The target was an antibiotic biosynthesis monooxygenase from Acetobacteraceae. The site was a patch where the end of one helix and the loop after it lay beside a second helical stretch.

Target sequence: MSERTAFVVIAEFVARPERMGDFLVECRADAASSVGLEPGCRSFDAVVPDDAPDHVVLYEVYDSAAAFAAHKATAHYARFAQAVAEMTVGTPVVRSCTRVG

The starting design was a helical minibinder of 77 residues: QDYFDILREKVEEYRRRGAITARIAEQLIDDFRFEVRLLAAQAGGDGELSEEELRQVLEKFLRRLRAVAERHRRRQQ

Predicted starting complex, target first:
Amino acid sequence: MSERTAFVVIAEFVARPERMGDFLVECRADAASSVGLEPGCRSFDAVVPDDAPDHVVLYEVYDSAAAFAAHKATAHYARFAQAVAEMTVGTPVVRSCTRVG
Amino acid sequence: QDYFDILREKVEEYRRRGAITARIAEQLIDDFRFEVRLLAAQAGGDGELSEEELRQVLEKFLRRLRAVAERHRRRQQ
């Protein structure tokens, strides 16, 4: 078993009114396929802030920047991108992060 | 000839011998279907991929199948 420095991505989206349920389905599908099909995806959590129930925050952990690039090349990512365009408003906030803990 | 059937047969072979789970097999097939549909829509016109394009997508997914199976094997160690 090998441990490596994590490449972390945090993404935040605001769902359109009445599309939050559909968007959560798409977030869960992207999370499940990412963990299941991508050797370089360590974890992929989707959460809803209690004080912002129309927001979804994705906490994604990859082996490397290259692993994240591979994620963006998958069909399940392309499906998720279509869901974002259809079901959310504004520009998503996406940040790559250094894990300090 | 039918590249979907070729992938499906190989994926089932891996699933039957335990190299991947049933869930992963389903996810792989779903991704293949979606990618073919997406690329066909981008081609415009008749909405079909050439044999060479389909072969390239199939080869990409066979590589992914092997990578996923290797990750599964490593996790069991």
């Amino acid at each position: 078993m090998s441990e490596r420095t994590a490449f972390v991505v945090i993404a935040e989206f605001v769902a359109r009114p009445e599309r939050m349920g559909d968007f959560l389905v798409e977030c869960r599908a992207d999370a499940a396929s990412s963990v299941g099909l991508e050797p370089g995806c360590r974890s992929f959590d989707a959460v809803v802030p209690d004080d912002a129930p129309d927001h979804v925050v994705l906490y994604e952990v990859y082996d490397s920047a290259a692993a994240f690039a591979a994620h963006k090349a998958t069909a399940h990512y392309a499906r998720f991108a279509q869901a974002v365009a259809e079901m959310t408003v504004g520009t998503p906030v996406v940040r790559s992060c250094t894990r300090v803990g | 000839q039918d590249y979907f059937d070729i992938l499906r047969e190989k994926v089932e072979e891996y699933r039957r011998r335990g190299a991947i789970t049933a869930r992963i097999a389903e996810q792989l097939i779903d991704d293949f279907r979606f990618e073919v549909r997406l690329l066909a829509a981008q081609a415009g016109g008749d909405g079909e991929l050439s044999e060479e394009e389909l072969r390239q997508v199939l080869e990409k997914f066979l590589r992914r199948l092997r990578a996923v199976a290797e990750r599964h094997r490593r996790r069991q160690q």

One side of the site comprised target Ala32, Ser33, Val35, Gly36 and Leu37, followed by the loop residues Glu38, Pro39 and Cys41. The other comprised Ala73 through His76, with Ala78, Arg79 and Gln82.

On the binder's second helix, Ile24 rested on target Gly36, while Gln27 and Leu28 met target Leu37. Binder Asp31 hydrogen-bonded to target His76, and binder Phe34 covered the helix nearby. From the binder's third helix, Val68 reached target Leu37 and Arg71 engaged the loop. All structures were models, and computation, rather than measurement, decided whether a change strengthened binding, weakened it or left it alone. Each step was compared with the parent, the best design up to that point.

Step 1 combined Asp31Glu with Lys60Arg, and predicted affinity fell sharply. Binder Asp31 had touched target Leu37, Ala75 and His76, hydrogen-bonding to both the backbone and side chain of the histidine. Binder Lys60 had only grazed target Ala73. Both changes preserved charge, yet the variant could not be placed reliably. Glutamate's extra methylene may have fitted this parent poorly, but the two effects could not be separated.

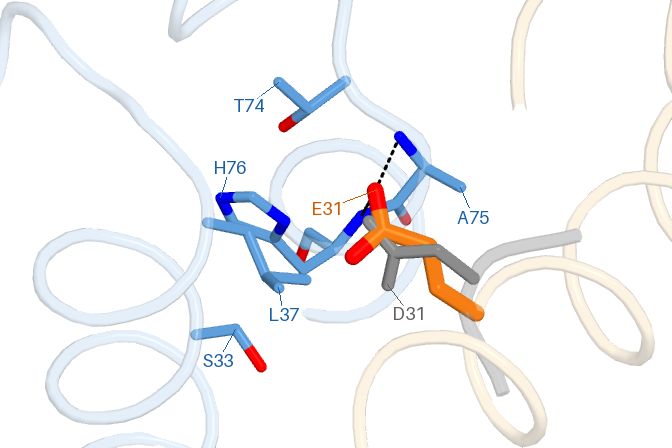
Binder Asp31Glu, with the old side chain in gray, the new one in orange, and target Ser33, Leu37, Thr74, Ala75 and His76 in blue. Each close-up shows one of several predicted models, with close polar atoms joined by dashes; only those that persist from model to model count as bonds in the text.

In step 2, Asp31Val and Val68Glu made predicted binding far weaker. No dependable complex emerged. A valine side chain could not supply the hydrogen bonds to target His76, and glutamate put a charge where binder Val68 had met the nonpolar target Leu37. Either could have been costly.

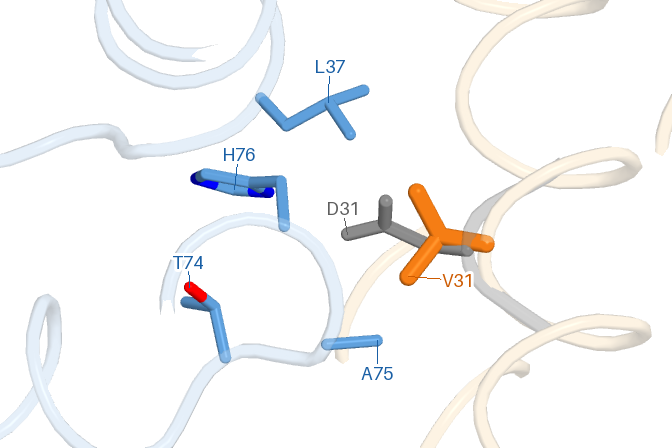
Binder Asp31Val, laid onto the parent's pose, near target Leu37, Thr74, Ala75 and His76.

Step 3 introduced Leu28Met and Arg71Lys, leaving predicted affinity about the same, so the parent was retained. Methionine lay against target Leu37 as leucine had. Lysine, like arginine, touched target Pro39 and hydrogen-bonded to the backbone of Val35, Glu38 and Cys41. Carbonyl oxygens are often exposed where a helix ends, and either long, positive side chain apparently suited them.

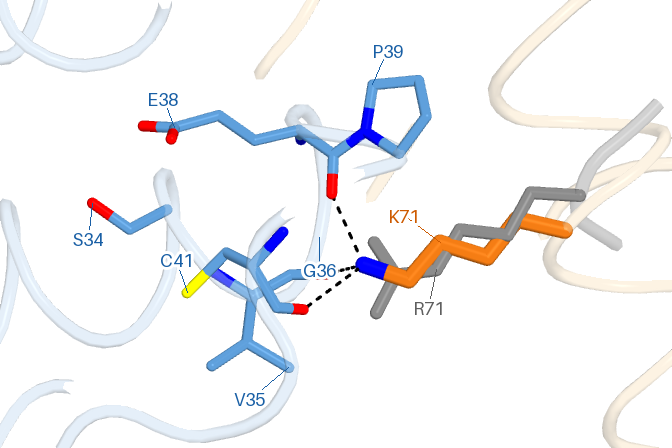
Binder Arg71Lys beside target Val35, Glu38, Pro39 and Cys41.

Gln27Glu, alone in step 4, was predicted to diminish binding greatly. Binder Gln27 had leaned on target Leu37, whereas the variant had no trustworthy placement. Because glutamine and glutamate are nearly the same shape, the likely cause was charge: a carboxylate is expensive to strip of water beside a hydrocarbon surface.

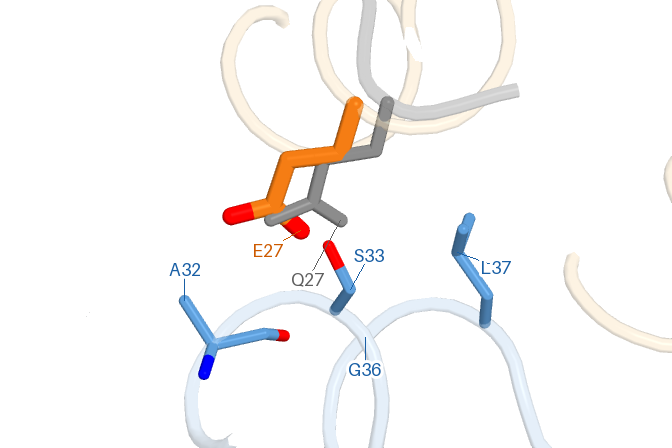
Binder Gln27Glu with target Ala32, Ser33, Gly36 and Leu37.

With Phe34Glu in step 5, predicted affinity decreased. The binder's ring had spread across target Ala75, Ala78 and Arg79, and without it the binding geometry was uncertain. Glutamate could in principle pair with that arginine, but the result suggested that covering the alanines and the arginine's hydrocarbon stem was worth more.

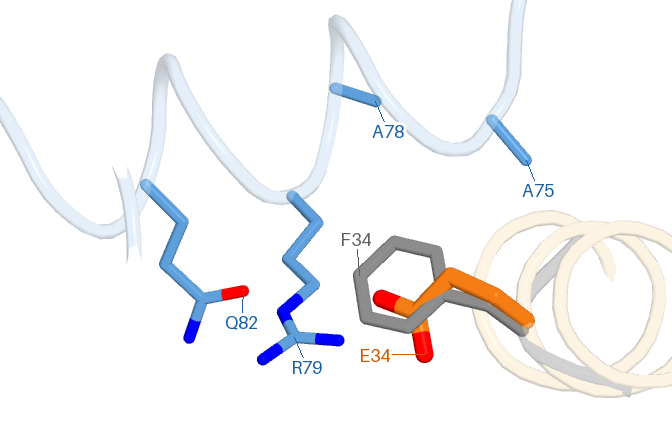
Binder Phe34Glu with target Ala75, Ala78, Arg79 and Gln82.

Step 6 paired Ala67Leu with Arg71Ile, and predicted binding was much weaker. Binder Ala67 had just brushed target Pro39, while Arg71 had bonded to the surrounding target backbone. Isoleucine's side chain could not donate those bonds, and leucine may have crowded the loop. With no reliable model of the complex, both explanations remained open.

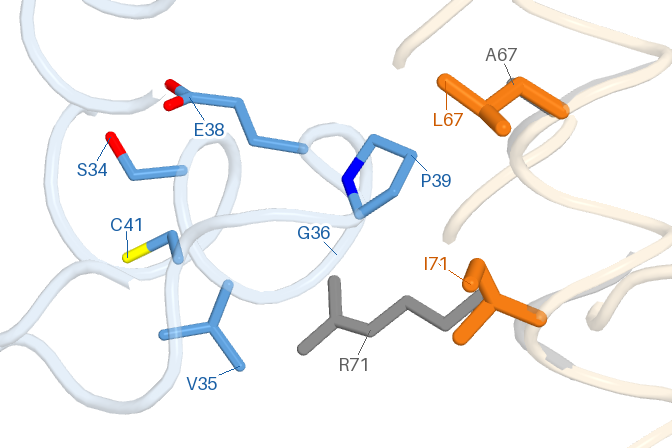
Binder Arg71Ile and Ala67Leu, laid onto the parent's pose, near target Val35, Glu38, Pro39 and Cys41.

Tyr3Phe and Ile24Gln, in step 7, brought a large decrease in predicted affinity. Binder Tyr3, on the first helix, had made no consistent target contact, but Ile24 had covered target Gly36. Glycine leaves the backbone open to close packing, so a polar replacement for isoleucine was the likelier cause, although the change was not isolated and the variant's position was unresolved.

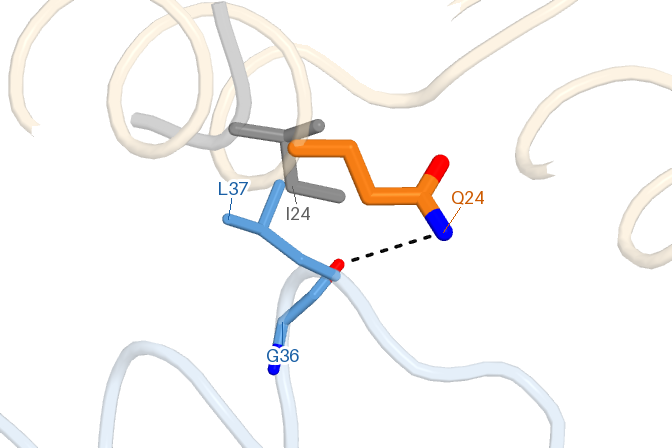
Binder Ile24Gln beside target Gly36 and Leu37.

Step 8 made the single change Asp31Asn, and predicted affinity fell steeply. The contacts with target Leu37, Ala75 and His76 gave way to an uncertain arrangement. Asparagine has aspartate's size but is neutral and swaps one hydrogen-bond acceptor for a donor, which suggested that target His76 was better served by a carboxylate.

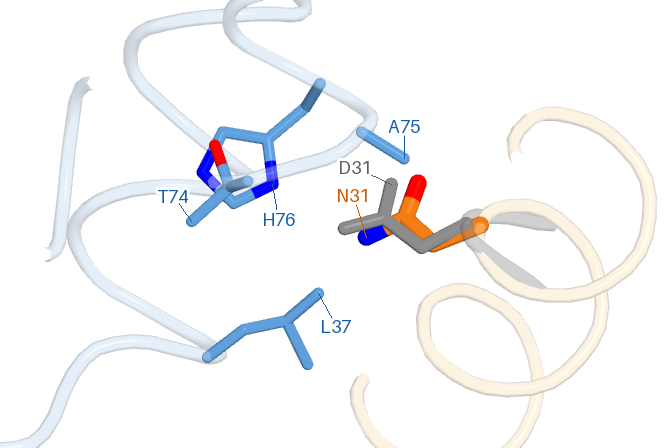
Binder Asp31Asn, laid onto the parent's pose, with target Leu37, Thr74, Ala75 and His76.

In step 9, Ala67Phe and Arg75Tyr were predicted to diminish binding severely. Binder Ala67 and Arg75 had made only glancing contact with target Pro39 and Val35, respectively, so lost contacts explained little. The variant found no convincing fit, perhaps because there was too little room for an aromatic ring beside the loop.

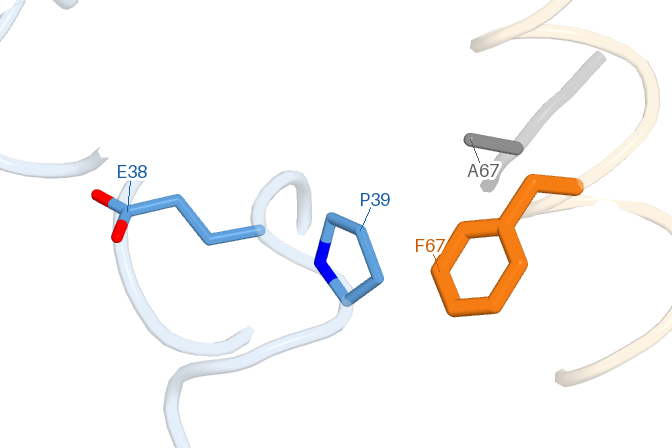
Binder Ala67Phe next to target Glu38 and Pro39.

Step 10 brought Leu7Phe and Gln27Leu, and predicted affinity rose, making this variant the parent. Binder position 7 had no lasting target contact before or after. At position 27, leucine took over glutamine's contact with target Leu37. Matching one nonpolar side chain to another plausibly helped, though an effect of Phe7 within the binder could not be excluded.

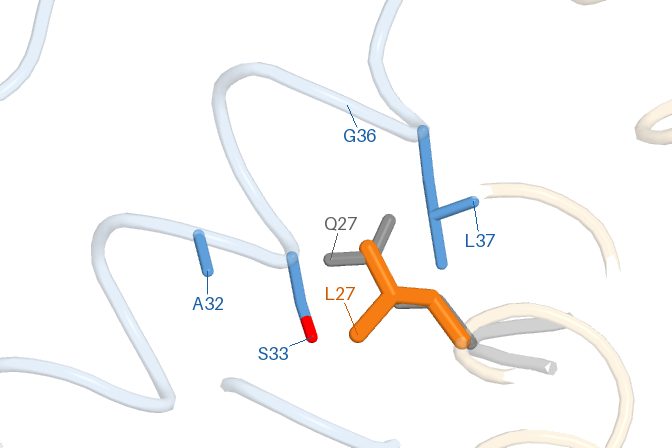
Binder Gln27Leu with target Ala32, Ser33, Gly36 and Leu37.

Leu28Phe, in step 11, was predicted to boost binding and was carried forward too. Phenylalanine kept the contact with target Leu37, and binder Ala67 now settled against target Pro39. Methionine here had made little difference in step 3, alongside Arg71Lys. The broader, more rigid ring may have filled the space better and adjusted how the third helix sat.

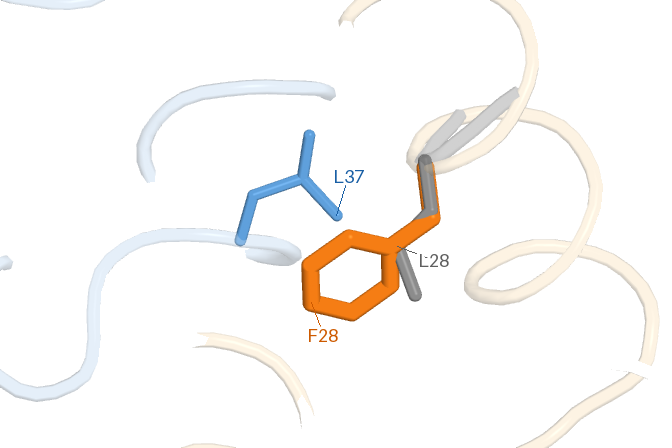
Binder Leu28Phe beside target Leu37.

Step 12 combined Asp31Asn with Arg64Leu, and predicted binding was far weaker. Binder Asn31 still hydrogen-bonded to target His76 and added a bond to Ser33, but no longer packed against Ala75 or His76. Binder Phe34 also lost target Ala78. Position 64 stayed marginal, skimming target Leu37 and Pro39 instead of Leu37 and Thr74. Although the second change may have contributed, the result agreed with step 8: hydrogen bonds from a neutral amide seemed insufficient.

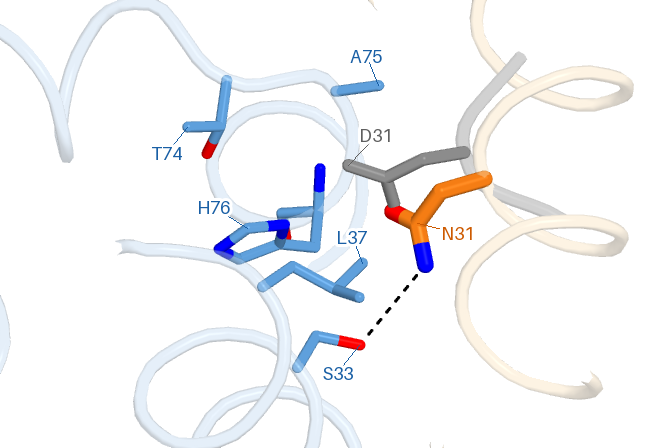
Binder Asp31Asn with target Ser33, Leu37, Thr74, Ala75 and His76.

Asp31Glu, by itself in step 13, left predicted affinity essentially unchanged and was not adopted. Glutamate preserved aspartate's contacts and added a hydrogen bond to the backbone of target Ala75. Meanwhile, binder Phe34 lost target Ala78, and binder Arg71 lost a backbone bond to target Gly36. Gains and losses may have cancelled. The contrast with step 1 could have reflected either the different parent or the absence of Lys60Arg.

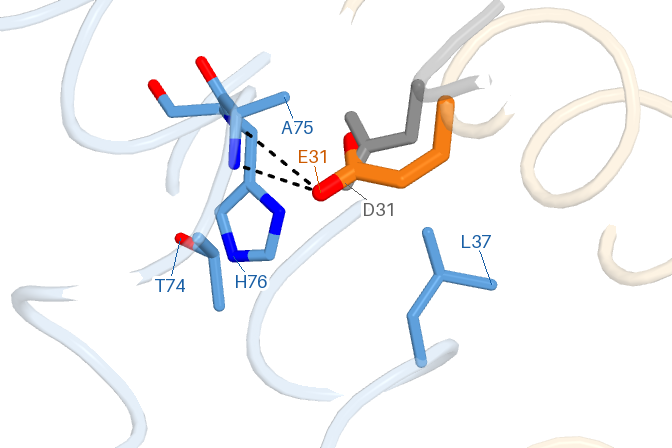
Binder Asp31Glu with target Leu37, Thr74, Ala75 and His76.

With Arg23Ile and Leu27Ser in step 14, predicted affinity decreased greatly. Binder position 23 scarcely reached target Ala32 in either form. Ser27 touched target Leu37 and Ser33 and hydrogen-bonded to the latter, and binder Asp30 gained a salt bridge to target Arg79, while binder Ala67 lost its packing against target Pro39. The new polar contacts apparently did not repay the losses, which probably included leucine's larger nonpolar surface.

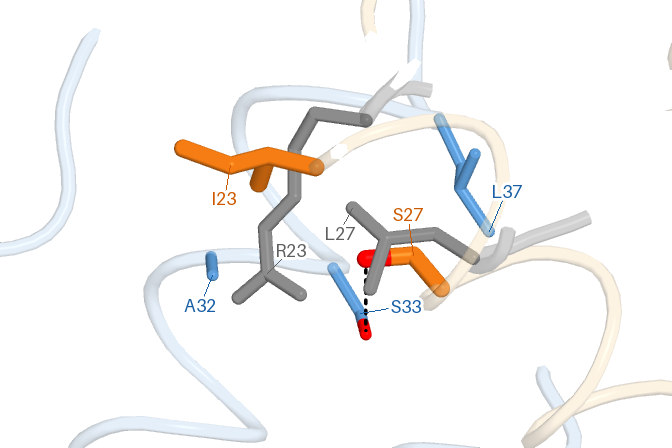
Binder Leu27Ser and Arg23Ile near target Ala32, Ser33 and Leu37.

Step 15 introduced Glu35Met, and predicted affinity increased, so this variant became the parent. Glutamate, on the binder's second helix, had hardly reached target Ala75, whereas methionine lay against both Thr74 and Ala75. A flexible, uncharged side chain seemed to extend the packed surface at this edge of the site.

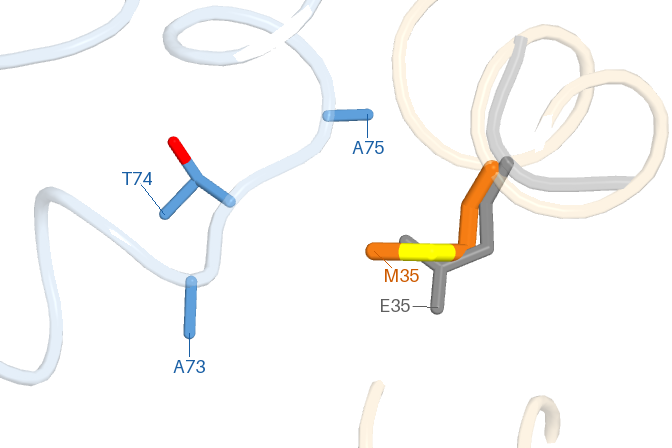
Binder Glu35Met beside target Ala73, Thr74 and Ala75.

In step 16, Gln1Pro and Asp31Glu made predicted binding weaker. The binder's first residue had no persistent target contact either way. Glu31 again added a bond to the backbone of target Ala75, and binder Phe34 again lost target Ala78. These contacts did not explain why the outcome differed from step 13; the proline or the newly present Met35 may have mattered.

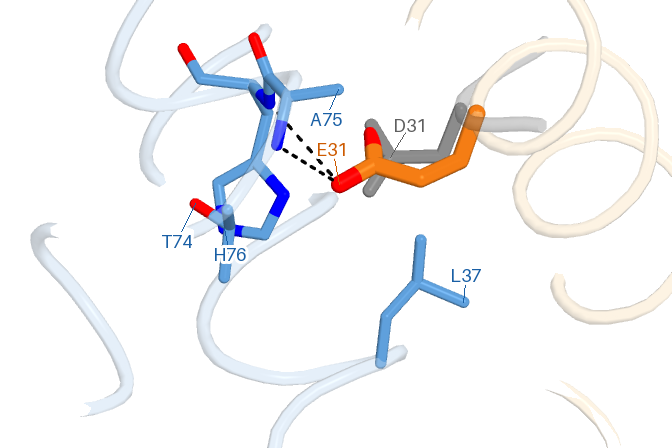
Binder Asp31Glu near target Leu37, Thr74, Ala75 and His76.

The best design came from step 15 and carried Leu7Phe, Gln27Leu, Leu28Phe and Glu35Met. Its predicted binding was far stronger than that of the starting design, and its interface was modelled with confidence.

Final sequence: QDYFDIFREKVEEYRRRGAITARIAELFIDDFRFMVRLLAAQAGGDGELSEEELRQVLEKFLRRLRAVAERHRRRQQ

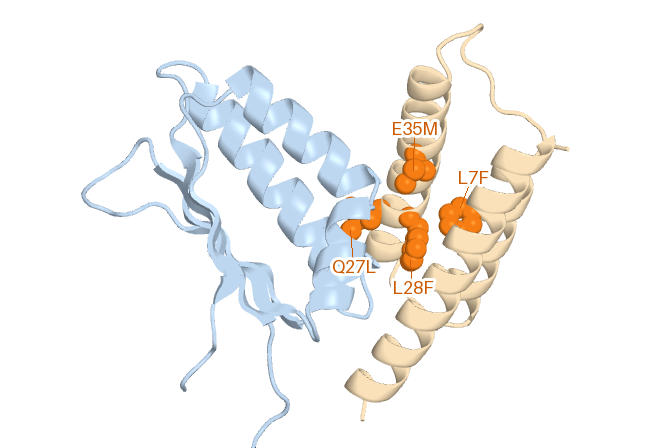
The final complex, with the target in pale blue, the binder in pale orange and the side chains that differ from the start as orange spheres.

Overall, the predictions favored a largely nonpolar enclosure for target Leu37, built from binder Leu27, Phe28 and Val68, with Arg64 alongside and Ile24 over target Gly36. Across the site, they favored hydrophobic cover from binder Phe34 on target Ala75, Ala78 and Arg79, and from binder Met35 on target Thr74 and Ala75. Two polar anchors completed the interface: a carboxylate at binder position 31 facing target His76, most dependably aspartate, and arginine or lysine at position 71 for the backbone around target Glu38. The predictions argued against a negative charge at binder positions 27 or 34 and a neutral residue at 31. Less certainly, because the changes came in pairs, they also disfavored glutamine at 24, serine at 27, bulk at 67, glutamate at 68 and a nonpolar residue at 71.